Q: The target is an (S)-ureidoglycine aminohydrolase cupin domain-containing protein: MMQKKKPTEEEITSTESWGTWSKEPSEFPWSYSEKETCLILEGEATVTAPDGQTISFEAGDLVTFEAGLECTWKIGKTIRKRYKFG

The starting antibody Fv, numbered sequentially along each chain, is: VH: QVQLQQSGPRLVRPSQTLSLTCAISGDSISNVDVAWSWIRQSPSRGLEWLGRTYKLTSLKNDYAVSVKSRITVNPDTSRNQFTLQLNSVTPEDTALYYCARGLHEHPGGGGGAFDYWGQGTLVTVSS VL: QSALTQPASVSGSPGQSITISCTGTSSNNVKIYSVNWYQQHPDKAPKVLLYENSKRPSGVSSRFSGSKSGNTASLTISGLQAEDQADYHCSSWQSSKGWVFGGGTKLTVL

Structure prediction before any mutation:
């Protein structure tokens, strides 16, 4: 339900019209009602599922969170990302 | 300035449906940065979140487990408002009902504060 | 049996500092991550005082401060004033339940 990859140049370019979001170091619970795809521009975070599975990501990663995922976000360094749902 | 104006009946008989409306000014029901909630307050249970509606690519709803089988929250984009319907009410549903706007801690909903509240509607469920 | 435990009442004199606690209950396995605080005067809707444990919205006095340690969040009111007499509520999002609120704390200013 959580995956990351290094995006191709084409994938990076496709994100230029997406929404943007930033957040300082913090920790919060989250539930995905729709799939989210994120290109991480700055910072780092770790996302943990209730079953203990974790994903850690940083600037340059393309990260996908599937619909139905319940999780906890922990932001270690101020993150900035492009994101889309659906 | 965001304002939430509530309307609806103040007396409802047991087994009937409680219906309230929250009209929004100064913001849009379709604002993707917020969610629109109903919250009630009673002396015995304090503040109690009931449910919300919000927009991602499609409309979404989340409902509290305690009322999930009886509640519907519907947005009305053309009137810039949202409604609460709570079916099969009992005297335990007597409370002061609020609508509220919730900010997102993360895009697409979630755990932010309720920064604007309606004026409150005291609904009595009694025969 | 609230998922978040607050003291039922606290009191203080003008100029003093007081602290109101909000603790996730172990019997419900409630873990708090991000706590919001609301002030509610009689016959008024709640008003957000703090969000994300310690952040103040624009227009909220710096006399209100917040912190979180372990599973307990705290609201501190310094320089207590008569208009601080109100009910105070904490809330936190809980993935299995949605938003949960504490039982509320009545603050009396002597």
């Amino acid at each position: 339900m959580m995956q990351k990859k290094k995006p191709t140049e084409e994938e990076i370019t496709s994100t230029e019209s997406w929404g943007t979001w930033s957040k300082e170091p913090s920790e919060f619970p989250w539930s995905y009602s729709e799939k989210e795809t994120c290109l991480i521009l700055e910072g780092e975070a770790t996302v943990t599922a209730p079953d203990g599975q974790t994903i850690s990501f940083e600037a340059g990663d393309l990260v996908t969170f599937e619909a139905g995922l319940e999780c906890t976000w922990k932001i270690g360094k101020t993150i900035r990302k492009r994101y889309k749902f659906g | 300035q965001v304002q939430l104006q509530q309307s609806g009946p103040r007396l409802v008989r047991p087994s009937q449906t409680l219906s309230l409306t929250c009209a929004i000014s100064g913001d849009s029901i379709s604002n993707v940065d917020v969610a629109w909630s109903w919250i009630r307050q009673s002396p015995s249970r304090g503040l109690e979140w009931l449910g919300r509606t919000y927009k991602l690519t499609s409309l979404k709803n989340d409902y509290a487990v305690s009322v999930k089988s009886r509640i519907t929250v519907n947005p009305d984009t053309s009137r810039n408002q949202f409604t609460l319907q709570l079916n099969s009410v009992t005297p335990e549903d007597t409370a002061l009902y609020y609508c509220a706007r919730g900010l997102h801690e993360h895009p697409g909903g979630g755990g932010g504060a309720f920064d604007y509240w309606g004026q409150g509607t005291l609904v009595t469920v009694s025969s | 049996q609230s998922a978040l435990t607050q003291p039922a009442s606290v009191s203080g004199s003008p100029g003093q500092s007081i602290t109101i606690s909000c603790t996730g209950t172990s019997s419900n396995n409630v873990k708090i991550y991000s706590v919001n605080w609301y002030q509610q005067h009689p016959d008024k809707a709640p008003k957000v005082l703090l969000y994300e444990n310690s952040k103040r919205p624009s227009g909220v006095s710096s006399r209100f401060s917040g912190s979180k340690s372990g599973n307990t969040a705290s609201l501190t009111i310094s320089g207590l004033q008569a208009e601080d007499q109100a009910d105070y509520h904490c809330s936190s999002w809980q993935s299995s339940k949605g938003w949960v609120f504490g039982g509320g704390t009545k603050l009396t200013v002597l």

A: All structures and binding effects here are computed rather than measured, so they may be mistaken.

Q: What happens with heavy-chain Tyr54 to Asn plus Pro107 to Ala?

A: Predicted binding is greatly reduced. In the starting design, Tyr54 hydrogen-bonds to target Ser33, and Pro107 in CDR-H3 rests against target Trp21, Tyr83 and Phe85. Smaller side chains may fall short of these partners, but the variant cannot be placed reliably, and neither substitution can be singled out.

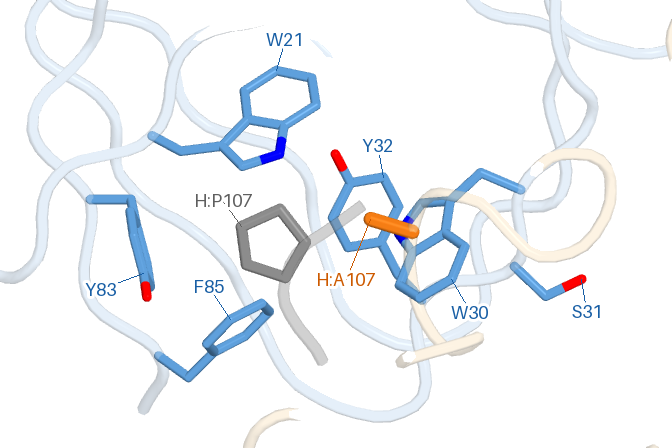
Heavy-chain Pro107 to Ala is overlaid on the earlier pose, with the old side chain gray, the new one orange and target residues, including Trp21, Tyr83 and Phe85, blue. Only one of the repeated predictions is pictured each time, with dashes for its possible hydrogen bonds; the description keeps to bonds found in a majority of the models.

Q: And heavy-chain Val34 to Ala?

A: Predicted binding is essentially unchanged. Neither side chain at this CDR-H1 position keeps contact with the target. Heavy-chain Glu105 gains a backbone hydrogen bond to target Trp21, but the starting design remains the running best.

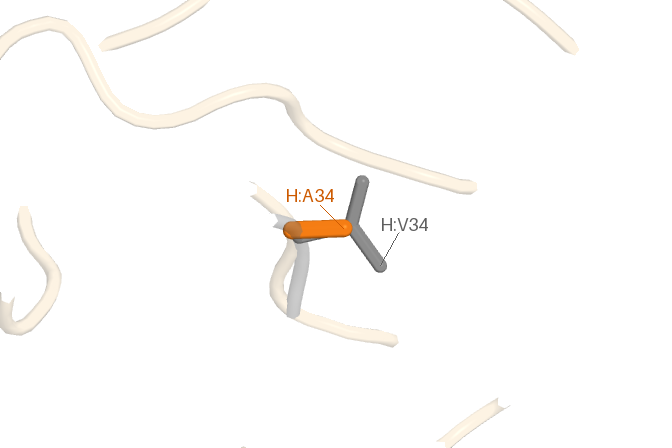
Heavy-chain Val34 to Ala is shown with no target residue close enough to draw.

Q: What about light-chain Tyr33 to Gln with Glu52 to Gln?

A: That variant underperforms badly in silico. Tyr33 lies against target Glu27, Phe28, Pro29 and Thr72, while Glu52 forms a salt bridge with target Lys23 near the like-charged Glu24. Losing the ring and the bridge may outweigh any relief from repulsion, though there is no dependable pose to confirm it.

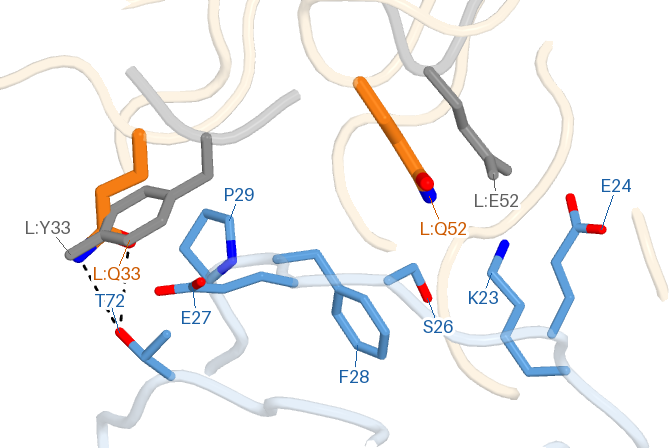
Light-chain Tyr33 to Gln and Glu52 to Gln appear with target Lys23, Glu24, Glu27, Phe28 and Pro29.

Q: How does light-chain Trp99 to Tyr fare?

A: Predicted affinity is higher, and this becomes the running best. Neither ring in this CDR-L3 position steadily touches the target, and hydrogen bonds from heavy-chain Tyr54 to target Ser33 and heavy-chain His106 to target Lys81 disappear. The contacts do not explain the gain.

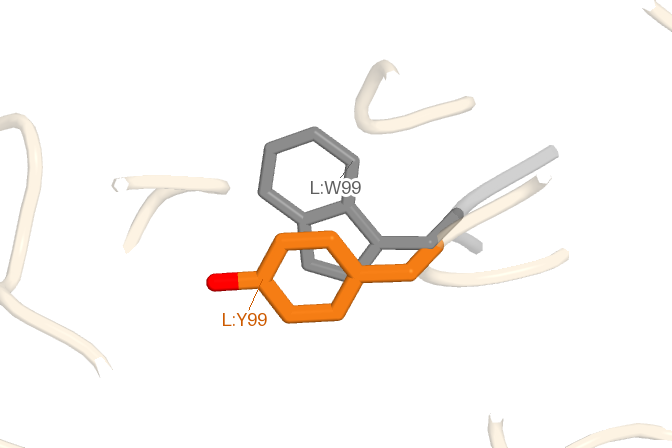
Light-chain Trp99 to Tyr is shown with no target residue in drawing range.

Q: Suppose heavy-chain Lys60 to Tyr comes with Pro107 to Ile?

A: It is a large predicted loss. Position 60 trades its salt bridge with target Glu34 for a hydrogen bond. Pro107 touches target Trp21, Trp30, Tyr83 and Phe85 in the running best, whereas Ile keeps only Trp21. A branched side chain may fit this aromatic surface less well than proline's compact ring, although either substitution could contribute.

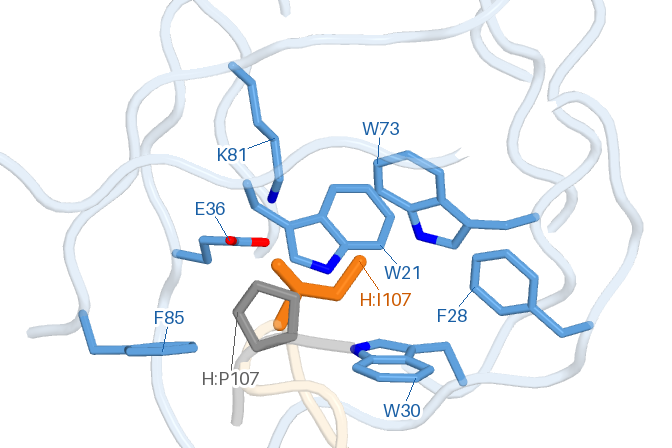
Heavy-chain Pro107 to Ile appears with target residues including Trp21, Trp30 and Phe85.

Q: What does light-chain Lys55 to Tyr do?

A: Predicted affinity is lower. Lys55 forms a salt bridge with target Glu24, despite sitting near target Lys23. Tyr instead leans on Glu24 and hydrogen-bonds to the backbone of target Pro25. Heavy-chain Thr57 and Ser58 also lose hydrogen bonds to target Glu34, so the cost may extend beyond the missing charge pair.

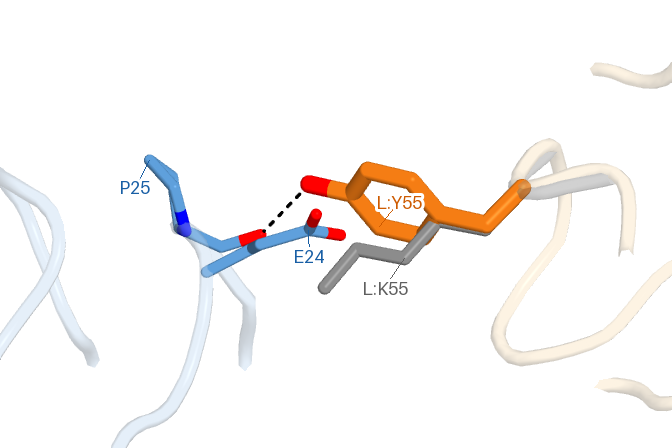
Light-chain Lys55 to Tyr is shown by target Glu24 and Pro25, with the old binder overlaid on the new pose.

Q: And heavy-chain Leu56 to Arg?

A: This is expected to be a much weaker binder. Leu56 in CDR-H2 nestles against target Glu34 and Phe85. A long, charged side chain may be harder to accommodate beside the phenyl ring, but the variant's placement is too uncertain to tell.

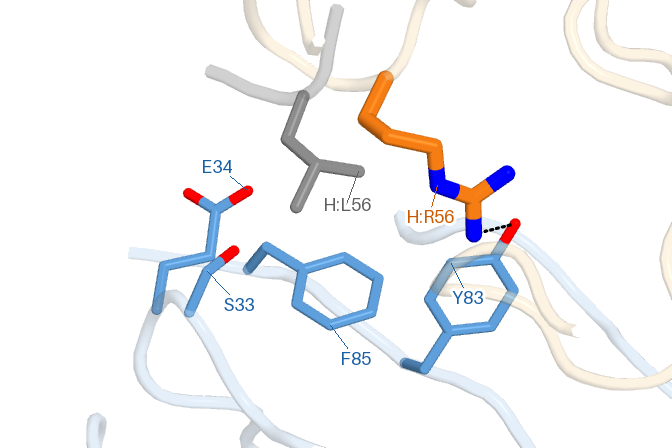
Heavy-chain Leu56 to Arg appears with target Ser33, Glu34, Tyr83 and Phe85.

Q: What comes of heavy-chain Lys60 to His with light-chain Gln94 to Pro?

A: Predicted binding is improved, and both join light-chain Tyr99 in the running best. His60 stays against target Ser33 and Glu34, replacing the salt bridge to Glu34 with a hydrogen bond. Pro94 grazes target Pro29, where Gln had no lasting contact. Heavy-chain Tyr54 regains its bond to Ser33, and heavy-chain Glu105 adds a backbone hydrogen bond to target Trp21. This variant alone cannot apportion the credit.

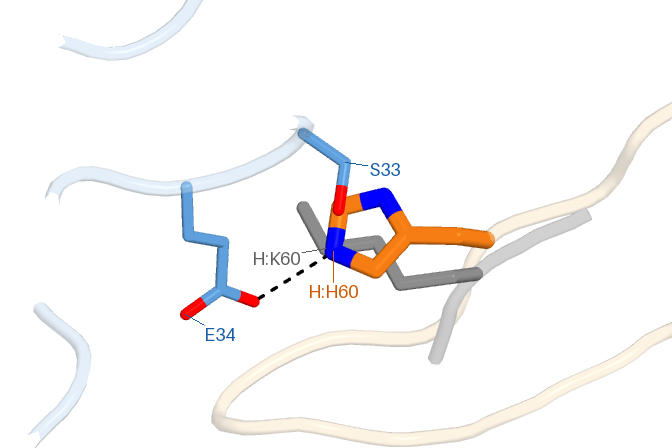
Heavy-chain Lys60 to His is shown beside target Ser33 and Glu34.

Q: How about heavy-chain His60 to Lys together with Pro107 to Leu?

A: Predicted affinity is far lower. Lys restores the salt bridge to target Glu34, but Leu reaches only target Phe85, where Pro also meets Trp21, Lys81 and Tyr83. That again suggests proline's shape suits this patch, though its effect is not isolated.

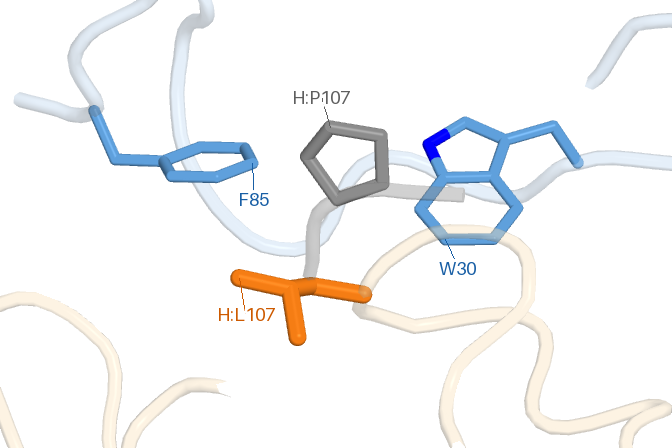
Heavy-chain Pro107 to Leu appears near target Trp30 and Phe85, with the old binder overlaid on the new pose.

Q: And heavy-chain His60 to Lys alone?

A: It underperforms in silico, so His stays. Lys makes the salt bridge to target Glu34 and a hydrogen bond to the backbone of target Ser33, while heavy-chain Tyr54 loses its own bond to Ser33. His may simply fit better among these neighbors. The milder loss here also implies that Leu107 adds to the previous one.

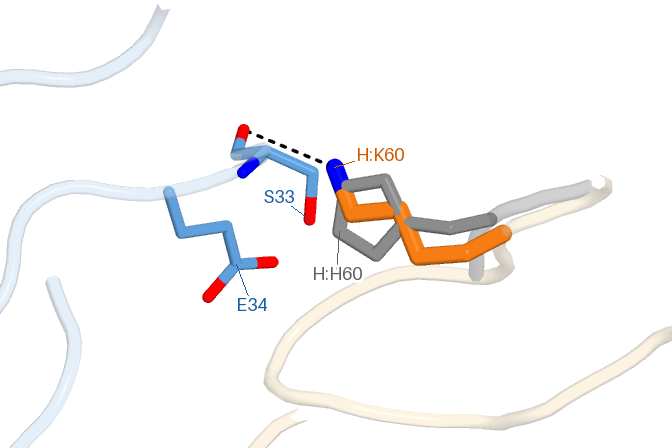
Heavy-chain His60 to Lys is drawn with target Ser33 and Glu34.

Q: What follows from light-chain Trp93 to Phe?

A: Predicted affinity stays about level, and Trp is retained. Trp93 only brushes target Pro29, while Phe settles against both Phe28 and Pro29. The extra contact brings no evident advantage.

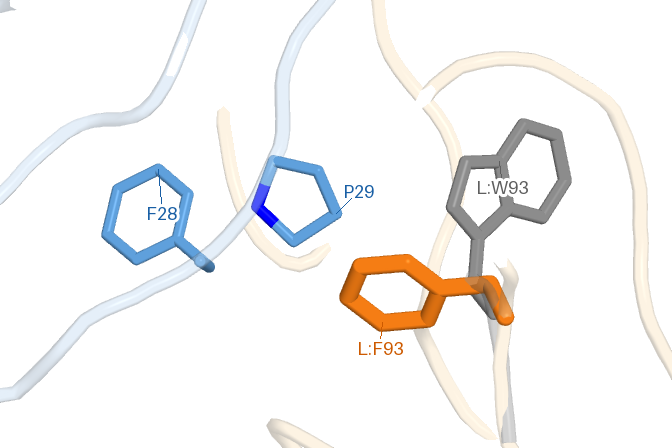
Light-chain Trp93 to Phe appears beside target Phe28 and Pro29.

Q: What about heavy-chain Tyr54 to Asn plus Leu56 to Val?

A: The predicted loss is large. Tyr54 supplies a hydrogen bond to target Ser33, and Leu56 contacts target Glu34 and Phe85. Shortening both may leave CDR-H2 poorly supported, but no trustworthy pose emerges, and their separate effects are unknown.

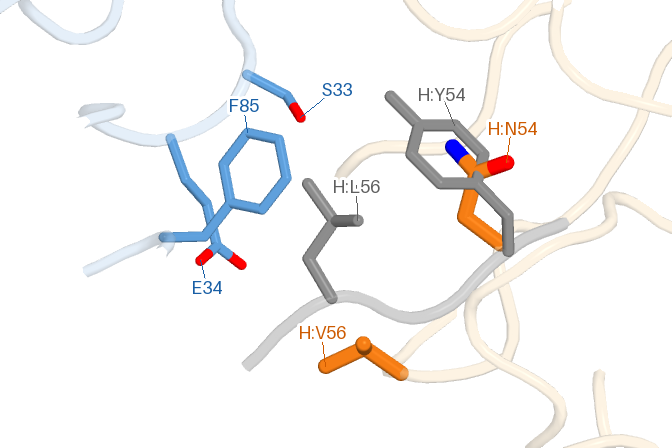
Heavy-chain Tyr54 to Asn and Leu56 to Val are overlaid on the earlier pose near target Ser33, Glu34 and Phe85.

Q: How does heavy-chain His106 to Met turn out?

A: Predicted binding is sharply reduced. His106 sits against target Trp21, Phe28 and Trp30, and Met loses Trp21. The binder also shifts: heavy-chain Tyr54 and His60 move onto target Phe85, while Tyr54's bond to target Ser33 and heavy-chain Thr57's backbone bond to target Glu34 break. A flat ring may anchor the loop as a flexible chain cannot.

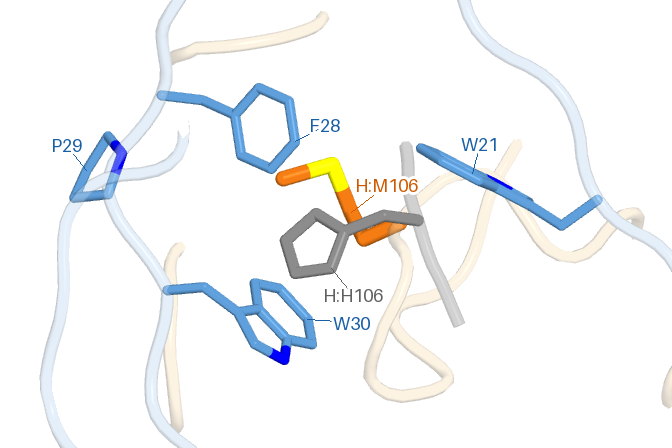
Heavy-chain His106 to Met is shown with target Trp21, Phe28, Pro29 and Trp30.

Q: And heavy-chain Gly108 to Arg with light-chain Ser96 to Gly?

A: The variant underperforms by a wide margin in silico. Gly108 skims target Trp30 and Phe85, whereas Arg presses on both and hydrogen-bonds to target Ser33. Ser96's faint contacts with target Ser31 and Glu70 vanish, and heavy-chain Thr57 leaves Phe85. The contacts hardly explain so large a loss; removing one glycine and adding another may alter the loops' preferred shapes.

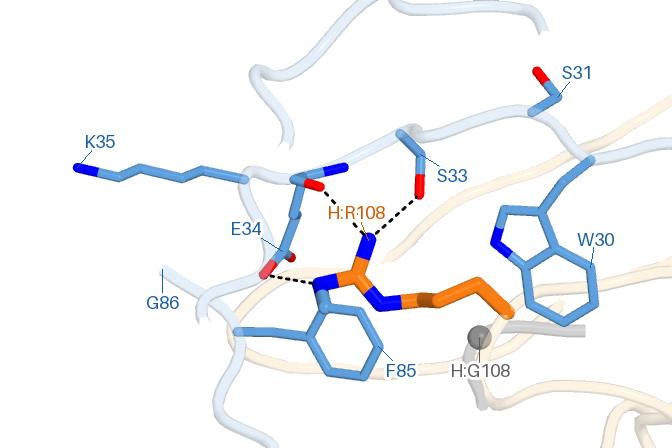
Heavy-chain Gly108 to Arg appears with target residues including Trp30, Ser33 and Phe85.

Q: What happens with light-chain Pro94 to Val?

A: There is no clear predicted gain or loss, so Pro stays. Val gives up the glancing contact with target Pro29, and light-chain Tyr33 picks up target Thr72. Proline does not appear essential here.

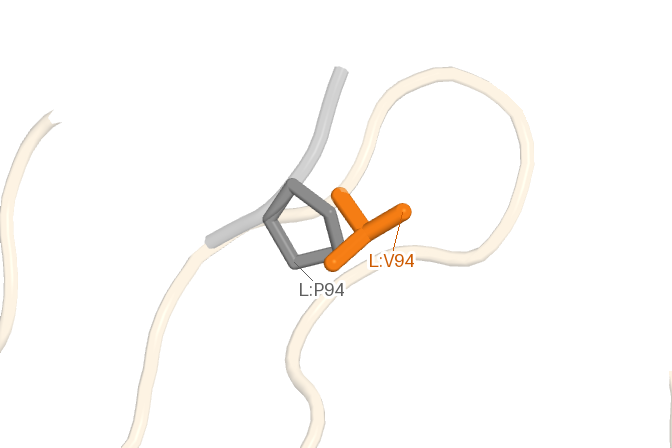
Light-chain Pro94 to Val is shown with no target residue near enough to include.

Q: What about heavy-chain Thr57 to Tyr?

A: A far weaker binder is expected. Thr57 hydrogen-bonds to target Glu34 through both backbone and side chain, and fits against Glu34 and Phe85. A bulky ring probably cannot reproduce that close hydroxyl geometry, though the variant has no reliable pose to inspect.

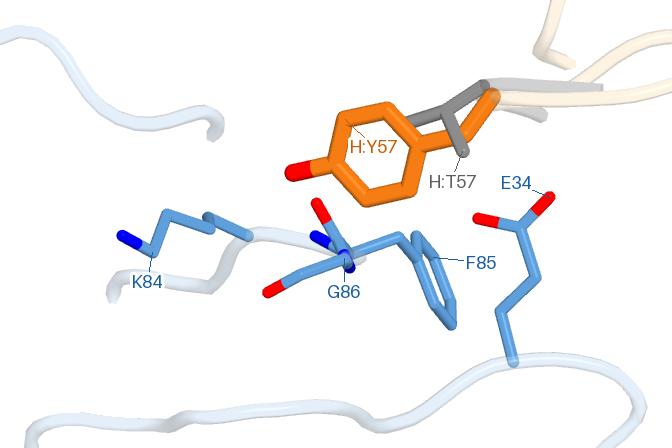
Heavy-chain Thr57 to Tyr is overlaid on the earlier pose beside target Glu34, Lys84, Phe85 and Gly86.

Q: How does heavy-chain Leu56 to Arg fare alongside His106 to Tyr?

A: Predicted binding is reduced. Arg keeps Leu's contacts with target Glu34 and Phe85, and Tyr keeps those of His with target Trp21, Phe28 and Trp30. However, heavy-chain Glu105 loses its backbone bond to Trp21, and heavy-chain Pro107 exchanges Phe85 for Trp30. The loss is smaller than with Arg56 alone, but the running best has changed since, so Tyr106 cannot be credited with a rescue.

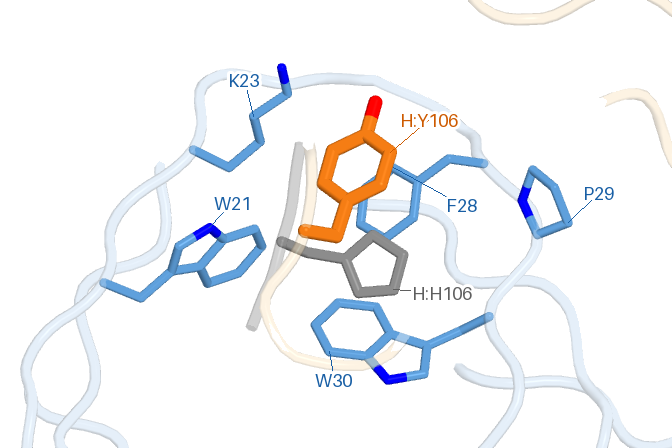
Heavy-chain His106 to Tyr is drawn with target Trp21, Lys23, Phe28, Pro29 and Trp30.

Q: And heavy-chain Val32 to Ile with Val34 to Ala?

A: This variant outperforms the running best in silico and replaces it. Neither position holds a contact with the target before or after, so any effect may be indirect, perhaps through the shape of CDR-H1. Ala34 alone is neutral in the starting design, but Ile32 is never tried alone, leaving the credit unresolved.

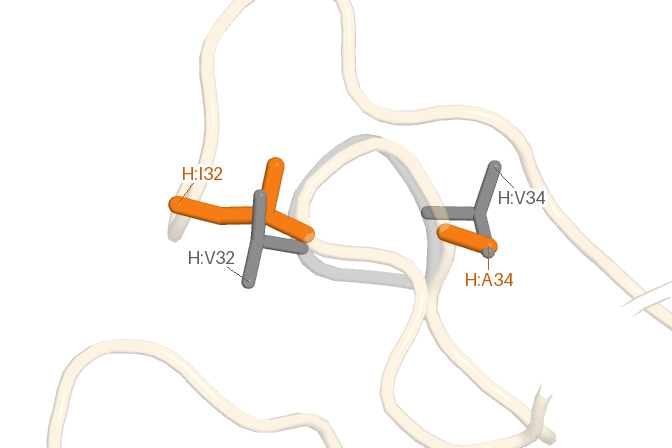
Heavy-chain Val32 to Ile and Val34 to Ala are shown with no target residue within drawing distance.

Q: Which design comes out best overall?

A: The one combining heavy-chain Val32 to Ile, Val34 to Ala and Lys60 to His with light-chain Gln94 to Pro and Trp99 to Tyr. Its predicted binding is greatly improved over the start, with moderate confidence in the modelled interface. Its sequence is: VH: QVQLQQSGPRLVRPSQTLSLTCAISGDSISNIDAAWSWIRQSPSRGLEWLGRTYKLTSLHNDYAVSVKSRITVNPDTSRNQFTLQLNSVTPEDTALYYCARGLHEHPGGGGGAFDYWGQGTLVTVSS VL: QSALTQPASVSGSPGQSITISCTGTSSNNVKIYSVNWYQQHPDKAPKVLLYENSKRPSGVSSRFSGSKSGNTASLTISGLQAEDQADYHCSSWPSSKGYVFGGGTKLTVL

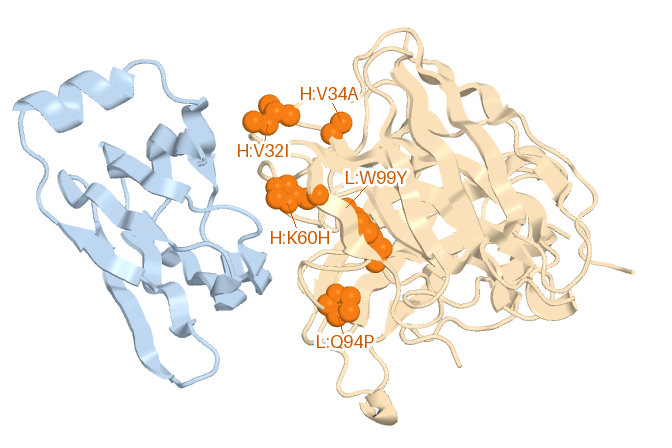
The whole final complex shows the target in pale blue, the binder in pale orange and side chains that differ from the start as orange spheres.

Q: What does this target want from a binder?

A: The predictions favor compact rings against its aromatic strand surface. In the final design, heavy-chain His106 contacts target Trp21, Trp30, Tyr83 and Phe85 and hydrogen-bonds to Glu36 and Lys81, while heavy-chain Pro107 lies on Tyr83 and Phe85. At the target's Ser33 and Glu34 loop, they favor neutral hydrogen-bonding groups from heavy-chain Tyr54, Thr57, Ser58 and His60, with hydrophobic Leu56 alongside.

Complementary charges complete the modelled interface: heavy-chain Glu105 and light-chain Glu52 pair with target Lys23, light-chain Lys55 with target Glu24, and light-chain Lys31 with target Glu27. The ring of light-chain Tyr33 covers target Glu27 through Pro29.

The predictions disfavor Arg56, bulky Tyr57, Lys60 and flexible Met106 in the heavy chain, and Tyr55 in the light chain. Replacing heavy-chain Tyr54, Pro107 or Gly108, or light-chain Tyr33 or Glu52, also looks risky, though that evidence comes only from paired substitutions. Overall, they favor preserving the contact core and exploring modest substitutions around it, since an added contact or salt bridge does not by itself raise predicted affinity.